# Antibody mutations against a Balneolaceae N-acetyltransferase domain-containing protein

The target, an N-acetyltransferase domain-containing protein from Balneolaceae: MKLFDLKTGDWIEAEISLASNKDIDQIKFSKEFLFDWSQEKSNSVFKILERSSGNILGLISVTDFAKELRIHINLLEVSKPNTGRNKRIEGIAGRLISFVVKESFKKGYNGFVSLRPKTALVKHYKTKYGFKELGKVMVIDGIDALQLIRKFDKQ

The starting Fv, with heavy (HC) and light (LC) chains each numbered sequentially: VH: QVQLVQSGAEVKETGESLNISCKVSGNSFTFSVVSWVRQMPGNGLEWMGRIRPSFSHTNYRPSFQGHVTISADKSTSTAYLQWRSLKASDTAMYYCARHESGERPSPDEDSDVDIWGQGTMVTVSS VL: EIVMTQSPLTLPVTPGAPASISCRSSQSLKNFFTKNDLDWYLQKPGQSPQLLIYLVSNRASGVPDRFSGSGSGTDFTLKISRVEAEDVGVYYCMQVFGYIDFGQGTRLEIK

Backbone model:
Amino acid sequence: MKLFDLKTGDWIEAEISLASNKDIDQIKFSKEFLFDWSQEKSNSVFKILERSSGNILGLISVTDFAKELRIHINLLEVSKPNTGRNKRIEGIAGRLISFVVKESFKKGYNGFVSLRPKTALVKHYKTKYGFKELGKVMVIDGIDALQLIRKFDKQ
Amino acid sequence: QVQLVQSGAEVKETGESLNISCKVSGNSFTFSVVSWVRQMPGNGLEWMGRIRPSFSHTNYRPSFQGHVTISADKSTSTAYLQWRSLKASDTAMYYCARHESGERPSPDEDSDVDIWGQGTMVTVSS
Amino acid sequence: EIVMTQSPLTLPVTPGAPASISCRSSQSLKNFFTKNDLDWYLQKPGQSPQLLIYLVSNRASGVPDRFSGSGSGTDFTLKISRVEAEDVGVYYCMQVFGYIDFGQGTRLEIK
């Protein structure tokens, strides 16, 4: 897949794959991630990396609740150089969320994905990604999930 | 405590309609998925379909699609299995089952919670 | 739809002896998240089915440690280290990926 580099104006090649325990251990010593990803080793953790450098641009942790036909996002983080007004690579979080939503469709869950945002982020997930509130969590499925994929899977 | 209480045994004739129920008492319905399982006399378990009541999302095994209808009423926390026209081959025990998982397993809770109703015996005579 | 094949279909066991039940799926149950979605159920005579083992090897709450599960991909095994009279019933393996598919059942009997 391609992501846009805001500093060069060029597209870069990126790749999503399972994060190994080695990947998680290496980011533990990096200053680029704030959360302690070692707590997520028991979950499925995916990395998105820049192919040219091998740099990890972001991480997403998920749990597959197969009996509930839903995929739950436990944690999502974009690397520090790619956050804020001076970010280098655009669209990392959107691509990771779109990847999880696509996996939900592939498993027959109709794109059903859940997450528990901080209160300050409820409006962000609603307006940017199309999630809806359901009690203490937010969810997306069906047509809204398809629209998320179309919005964030653009080159 | 979460419990699934099914409606009582039914004795019917071919061609009649039937609606059997599965009432969920106790916990929230938020992420619950309720399945219906058939067990014909002397035979094994056969999954018929399931519903997510919060969104009325249904999935059927293809062999049951069009023959039965699975529905739910969120206000009463009740799932339903319905036949428009019963066949003699519908004679069986019918179970509802609910699967319940947290957003993340607790270190102190090492299991999914899986709860089955007591069963509803349906007898269809020709 | 995944065909689940159990072996044996009838298992007579002397009290206190070990027992082993095999379950084979027509395709791999290893999901994209590296977990096998395979469960084991026991239906005792006259009762509803009850969960014994989930995700291949995890015992459900209240299940004695004489029950254990193992396997990966297409081949799975339920073991009982010492069969007791209360273990009589029909054992089913079940997969949850896509549809739900049960094995044929294995009837455990005391000799």

All structures, and all gains, losses and ties in binding, were computed rather than measured.

## Trial 1

The HC H99R/LC K35E variant was predicted to bind far more weakly than the starting template. HC His99 had rested against target Lys67, while LC Lys35 only grazed target Ser42. No reliable pose emerged. Arginine beside Lys67 may have caused repulsion, but neither mutation was tested alone.

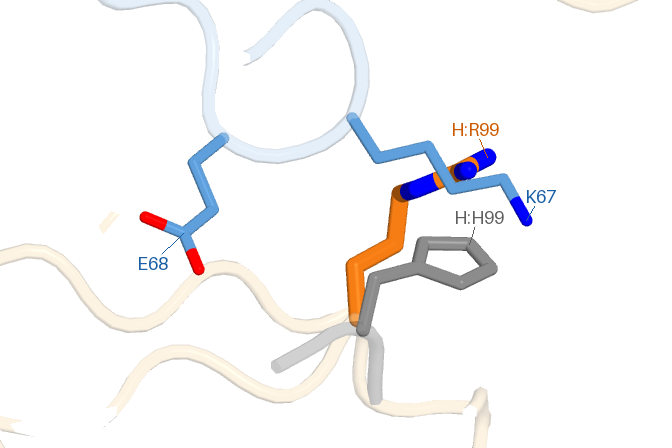
HC H99R laid onto the template's pose near target Lys67 and Glu68, with the old side chain gray, the new orange and target residues blue. Only one of the repeated predictions is pictured each time, with dashes for its possible hydrogen bonds; the description keeps to bonds found in a majority of the models.

## Trial 2

Introducing LC N31S and D39L sharply lowered predicted affinity. LC Asn31 had hydrogen-bonded to target Asp64, and LC Asp39 had formed a salt bridge with target Lys67. The variant could not be placed confidently. Leucine cannot pair with a charge and serine has less reach, so both links were plausibly lost.

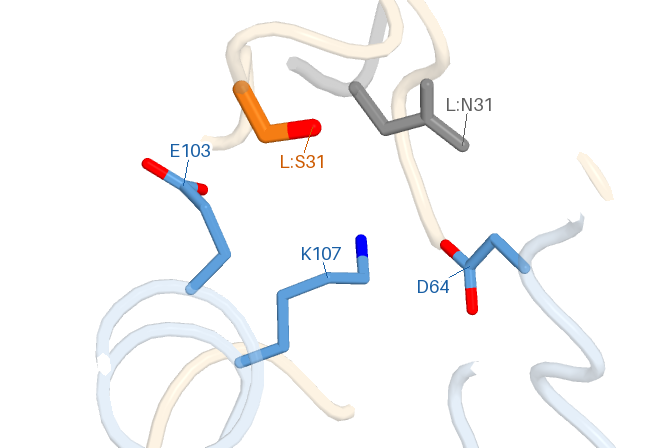
LC N31S with target Asp64, Glu103 and Lys107.

## Trial 3

If tested, HC F31E with H99E was expected to fall far behind the template. HC Phe31 had lain against target Arg70, Phe112, Ser114, Val137 and Val139, and HC His99 against Lys67. No dependable pose was found. A charge on Phe31's largely hydrophobic patch was probably costly, and any attraction between HC Glu99 and target Lys67 did not rescue the pair.

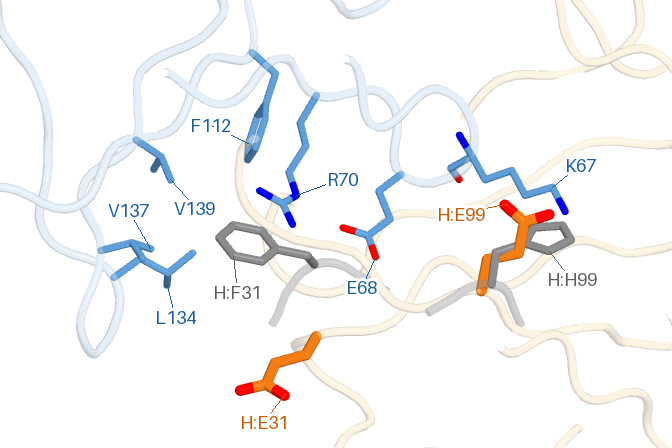
HC F31E and H99E laid onto the template's pose near target Lys67, Phe112 and Val137.

## Trial 4

The HC S101A/E103D variant was modelled as roughly equivalent to the template, which was retained. HC Ser101 had touched target Phe65 and made a backbone hydrogen bond to Glu68, while HC Glu103 met target His72. Both replacements made only glancing contacts in a shifted pose, and HC Phe31 and Phe55 lost some packing. These losses left the tie unexplained.

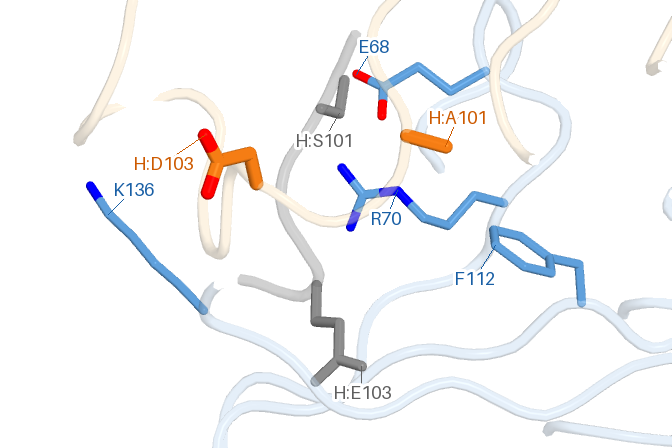
HC S101A and E103D near target Glu68, Arg70 and Lys136, with the template laid onto the new pose.

## Trial 5

Introducing HC H99M and D108Q raised predicted affinity, and the variant became the template. Like histidine, HC Met99 lay against target Lys67. HC Gln108 brushed target Leu134, where aspartate had made no lasting contact. The pose shifted, bringing HC Phe55 against target Asp141 while HC Phe31 lost Arg70 and Val137. Flexible, uncharged methionine may have suited the lysine's aliphatic stem, though either mutation could have contributed.

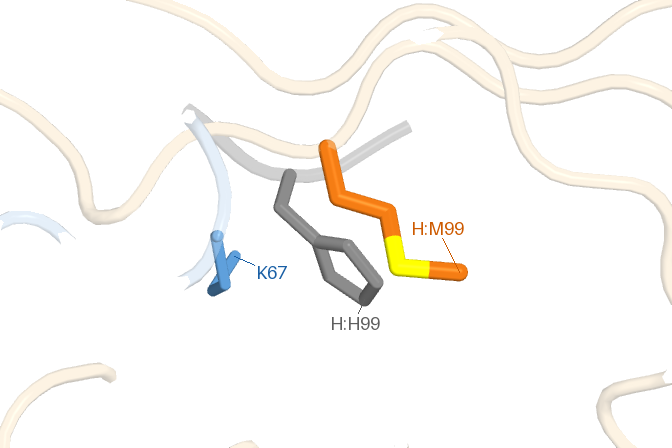
HC H99M with target Lys67.

## Trial 6

HC F55N with S106A was expected to come out level with the template and was not kept. HC Asn55 replaced phenylalanine's packing against target Asp141 with a hydrogen bond. HC Ala106 gained a backbone hydrogen bond to target Arg116, where serine had made only faint contacts. Losses elsewhere, including LC hydrogen bonds to target Asn43 and Ser44, may have offset these gains.

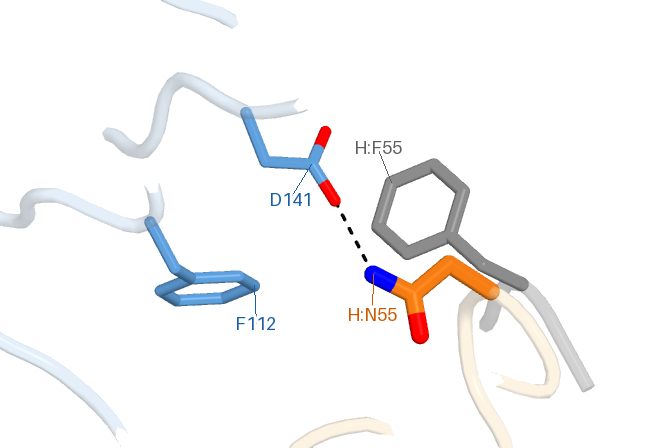
HC F55N near target Phe112 and Asp141, with the template laid onto the new pose.

## Trial 7

The variant combining HC P107E with LC F33L and K35I was a weaker predicted binder than the template. HC Pro107 had nestled against target Arg70, Phe112, Leu134 and Val137, whereas glutamate found no stable partner. LC Leu33 kept target Phe46, Val62 and Asp64 but lost Glu103 and Lys107. LC Ile35 gave up lysine's hydrogen bonds to target Ser42 and Asn43. The pose moved, and any of these losses could have mattered.

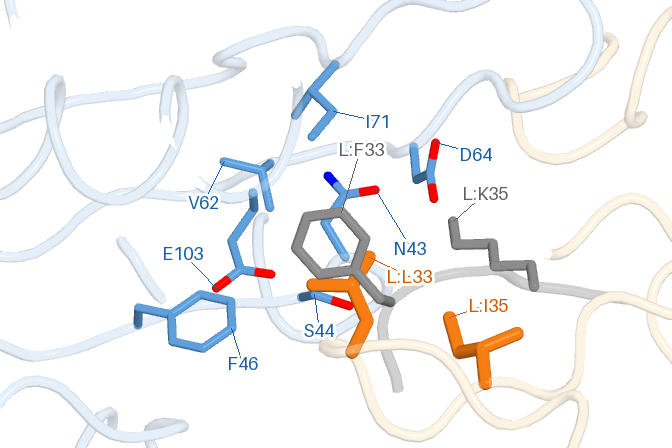
LC F33L and K35I with target Asn43, Phe46, Val62 and Glu103.

## Trial 8

Introducing HC V33M, P105D and P107L lowered computed affinity. HC Met33 preserved valine's contacts with target Glu68 and Leu69. HC Asp105 traded a backbone hydrogen bond to target Arg70 for a salt bridge, while HC Leu107 lost proline's packing. Replacing two prolines may have loosened CDR-H3, consistent with the accompanying shift in pose.

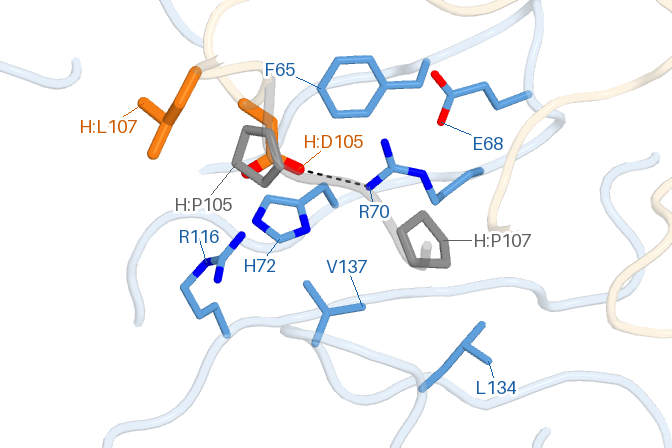
HC P105D and P107L with target Phe65, Arg70, His72 and Leu134.

## Trial 9

If tested, HC F31W with V33R was expected to trail the template by a wide margin. HC Phe31 had contacted target Phe112 and Leu134, and HC Val33 had sat against target Glu68 and Leu69. The larger residues gave no trustworthy pose. Arginine may have been too long for valine's space, despite the nearby negative charge.

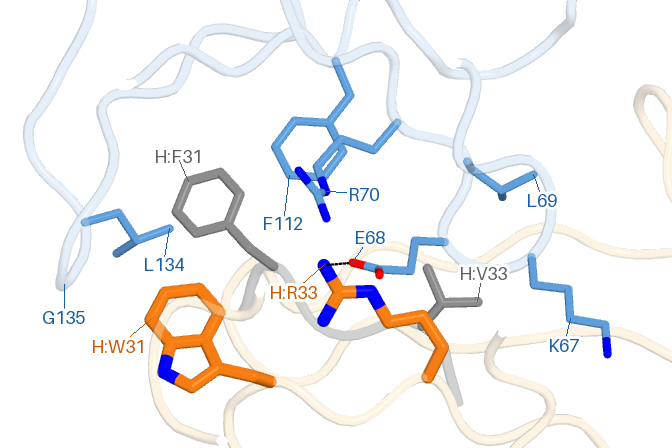
HC V33R and F31W with target Glu68, Leu69, Phe112 and Leu134.

## Trial 10

The HC R52Y/N59H variant was predicted to be a much weaker binder than the template. HC Arg52 had hydrogen-bonded to the backbone of target Glu68 and Leu69 and leaned on Leu69 and Phe112, while HC Asn59 had no consistent contact. Without a convincing pose the cause remained uncertain, but a rigid tyrosine probably could not reproduce those backbone bonds.

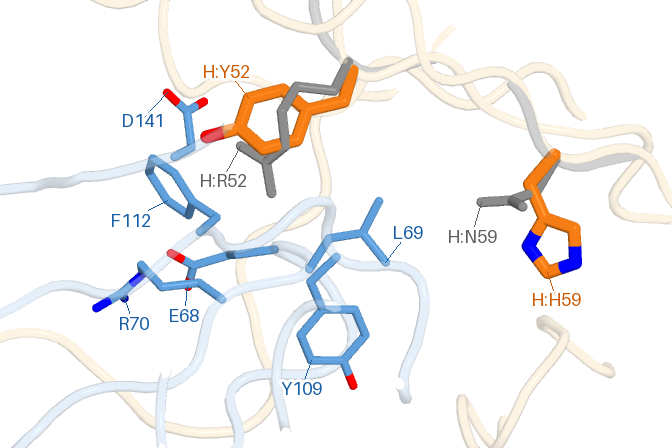
HC R52Y and N59H laid onto the template's pose near target Glu68, Leu69 and Phe112.

## Trial 11

Introducing HC H57R and LC F32S increased modelled affinity, and both were carried forward. HC His57 had skimmed target Gly108, and arginine held no regular contact. LC Phe32 had touched target Leu18 and made a backbone hydrogen bond to Ser44, whereas serine merely grazed Ser44 and Lys107. HC Ser101 gained a hydrogen bond to target Glu68, but the local contacts did not explain the improvement.

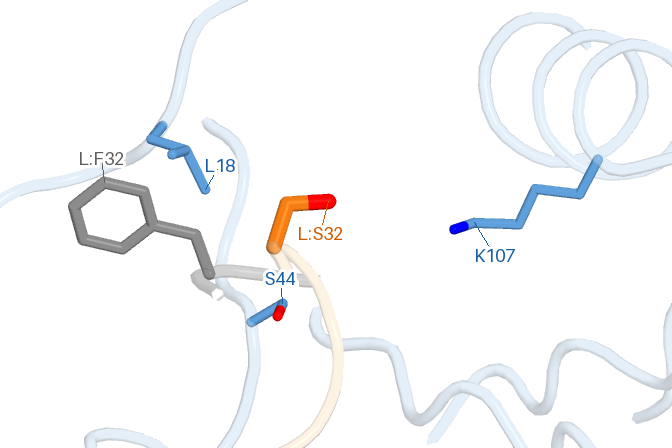
LC F32S with target Leu18, Ser44 and Lys107.

## Trial 12

HC R52K, E100V and D114E together were expected to come out ahead, and the variant became the template. HC Lys52 preserved the bonds to the backbone of target Glu68 and Leu69. HC Val100 kept a backbone hydrogen bond to target Lys67 while removing a negative charge near Glu68. HC Glu114 maintained the salt bridge to Lys67, which gained a hydrogen bond from LC Tyr41. Reduced repulsion was a plausible contributor, though not isolated.

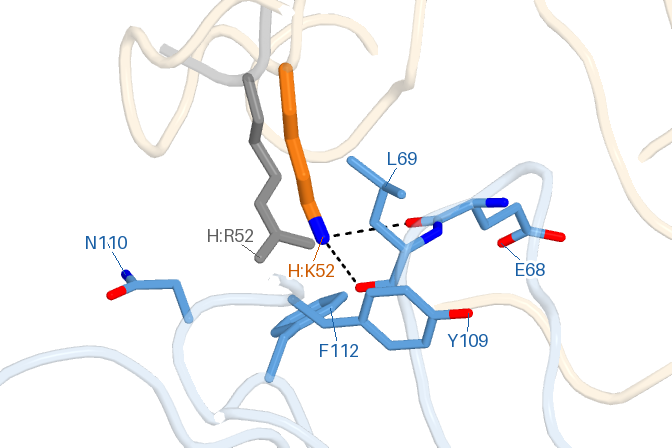
HC R52K with target Glu68, Leu69 and Phe112.

## Trial 13

The HC R104K/P107D/S111D variant was computed to bind about as well as the template and was not adopted. HC Lys104 lost arginine's contact with target Phe65 but also its proximity to the like-charged Arg70, possibly an even trade. HC Asp107 exchanged proline's packing for slight contacts with target Arg116 and Lys136, suggesting that proline was dispensable here. HC position 111 stayed unengaged.

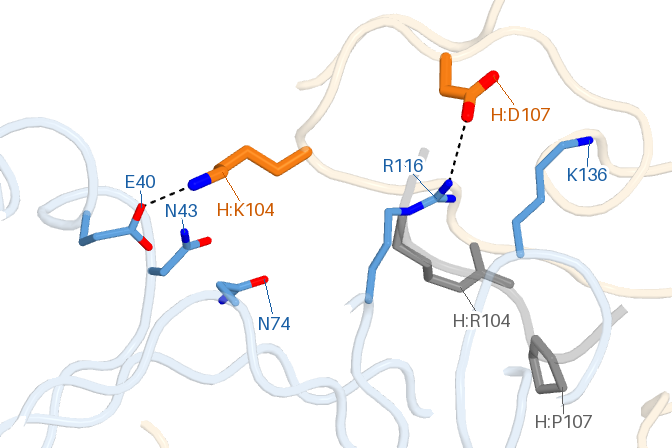
HC P107D and R104K near target Asn74, Arg116 and Lys136, with the template laid onto the new pose.

## Trial 14

Introducing HC F31W and LC T34Y left predicted affinity about the same, so the template stood. HC Trp31 kept target Leu134 but lost Phe112, while LC Tyr34 settled against target Leu18, which threonine had scarcely reached. This tolerance of tryptophan pointed to HC V33R as the likelier problem in trial 9, although the templates differed.

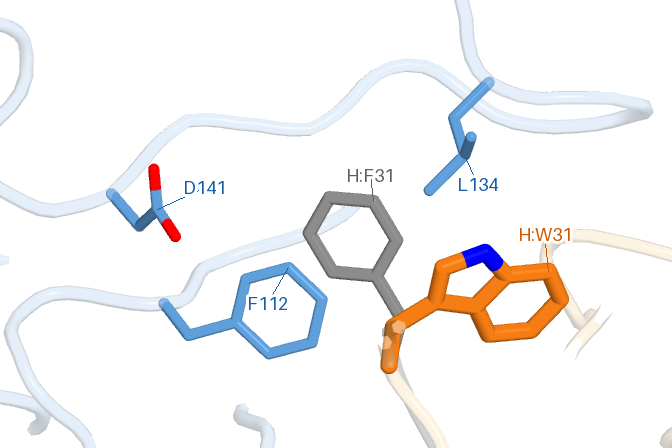
HC F31W with target Phe112, Leu134 and Asp141.

## Trial 15

If tested, HC F31L with LC D37L was expected to finish ahead of the template, and both were kept. HC Leu31 retained the packing against target Phe112 and Leu134. LC Asp37 had sat near target Asp64, so neutral leucine, which only brushed Asp64 and Ala66, may have relieved repulsion. HC Phe55 also gained contacts with target Phe112 and Asp141. Neither mutation could be credited alone.

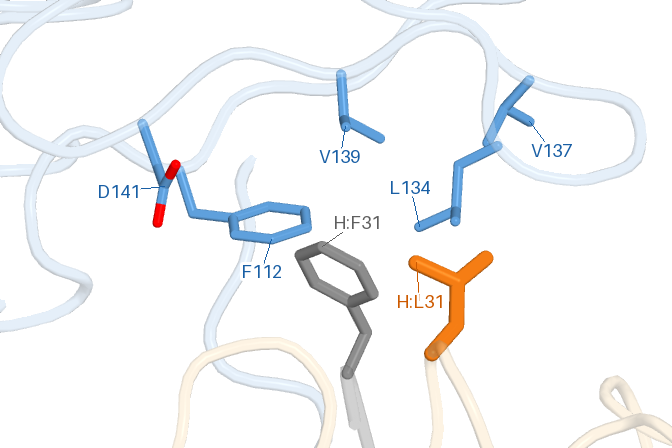
HC F31L with target Phe112, Leu134 and Val137.

## The final design and what the predictions favored

The trial 15 variant was the best overall, predicted to bind far better than the start: VH: QVQLVQSGAEVKETGESLNISCKVSGNSFTLSVVSWVRQMPGNGLEWMGRIKPSFSRTNYRPSFQGHVTISADKSTSTAYLQWRSLKASDTAMYYCARMVSGERPSPQEDSDVEIWGQGTMVTVSS VL: EIVMTQSPLTLPVTPGAPASISCRSSQSLKNSFTKNLLDWYLQKPGQSPQLLIYLVSNRASGVPDRFSGSGSGTDFTLKISRVEAEDVGVYYCMQVFGYIDFGQGTRLEIK

It carried HC F31L, R52K, H57R, H99M, E100V, D108Q and D114E, with LC F32S and D37L.

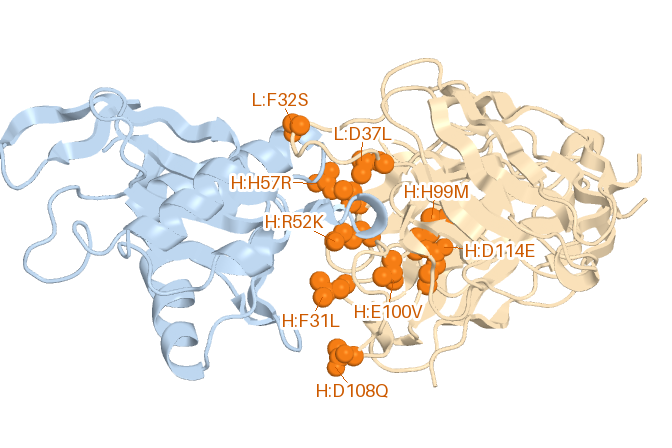
The final complex, with the target pale blue, the binder pale orange and side chains that differ from the start as orange spheres.

The predictions favored surrounding target Lys67 with acidic residues at LC 39 and HC 114, a hydrogen-bonding LC Tyr41, and uncharged packing from HC Met99 and LC Val96. Nearby, the best designs used LC Asn31 to bond with target Asp64, and a flexible donor, lysine or arginine, at HC 52 to reach the backbone at Glu68.

Hydrophobic contacts flanked this center. HC 31 accepted leucine or an aromatic residue near target Phe112 and Leu134, compact HC Val33 met Leu69, and LC Phe33 covered Phe46 and Val62.

The predictions also favored neutral residues at HC 100 and LC 37, beside target Glu68 and Asp64. They disfavored variants that put charges at HC 31, 33 or 99, placed tyrosine at HC 52, replaced HC Pro105 and Pro107 together, or removed LC Asn31 and Asp39. Because every trial combined mutations, these position-level preferences remained inferences.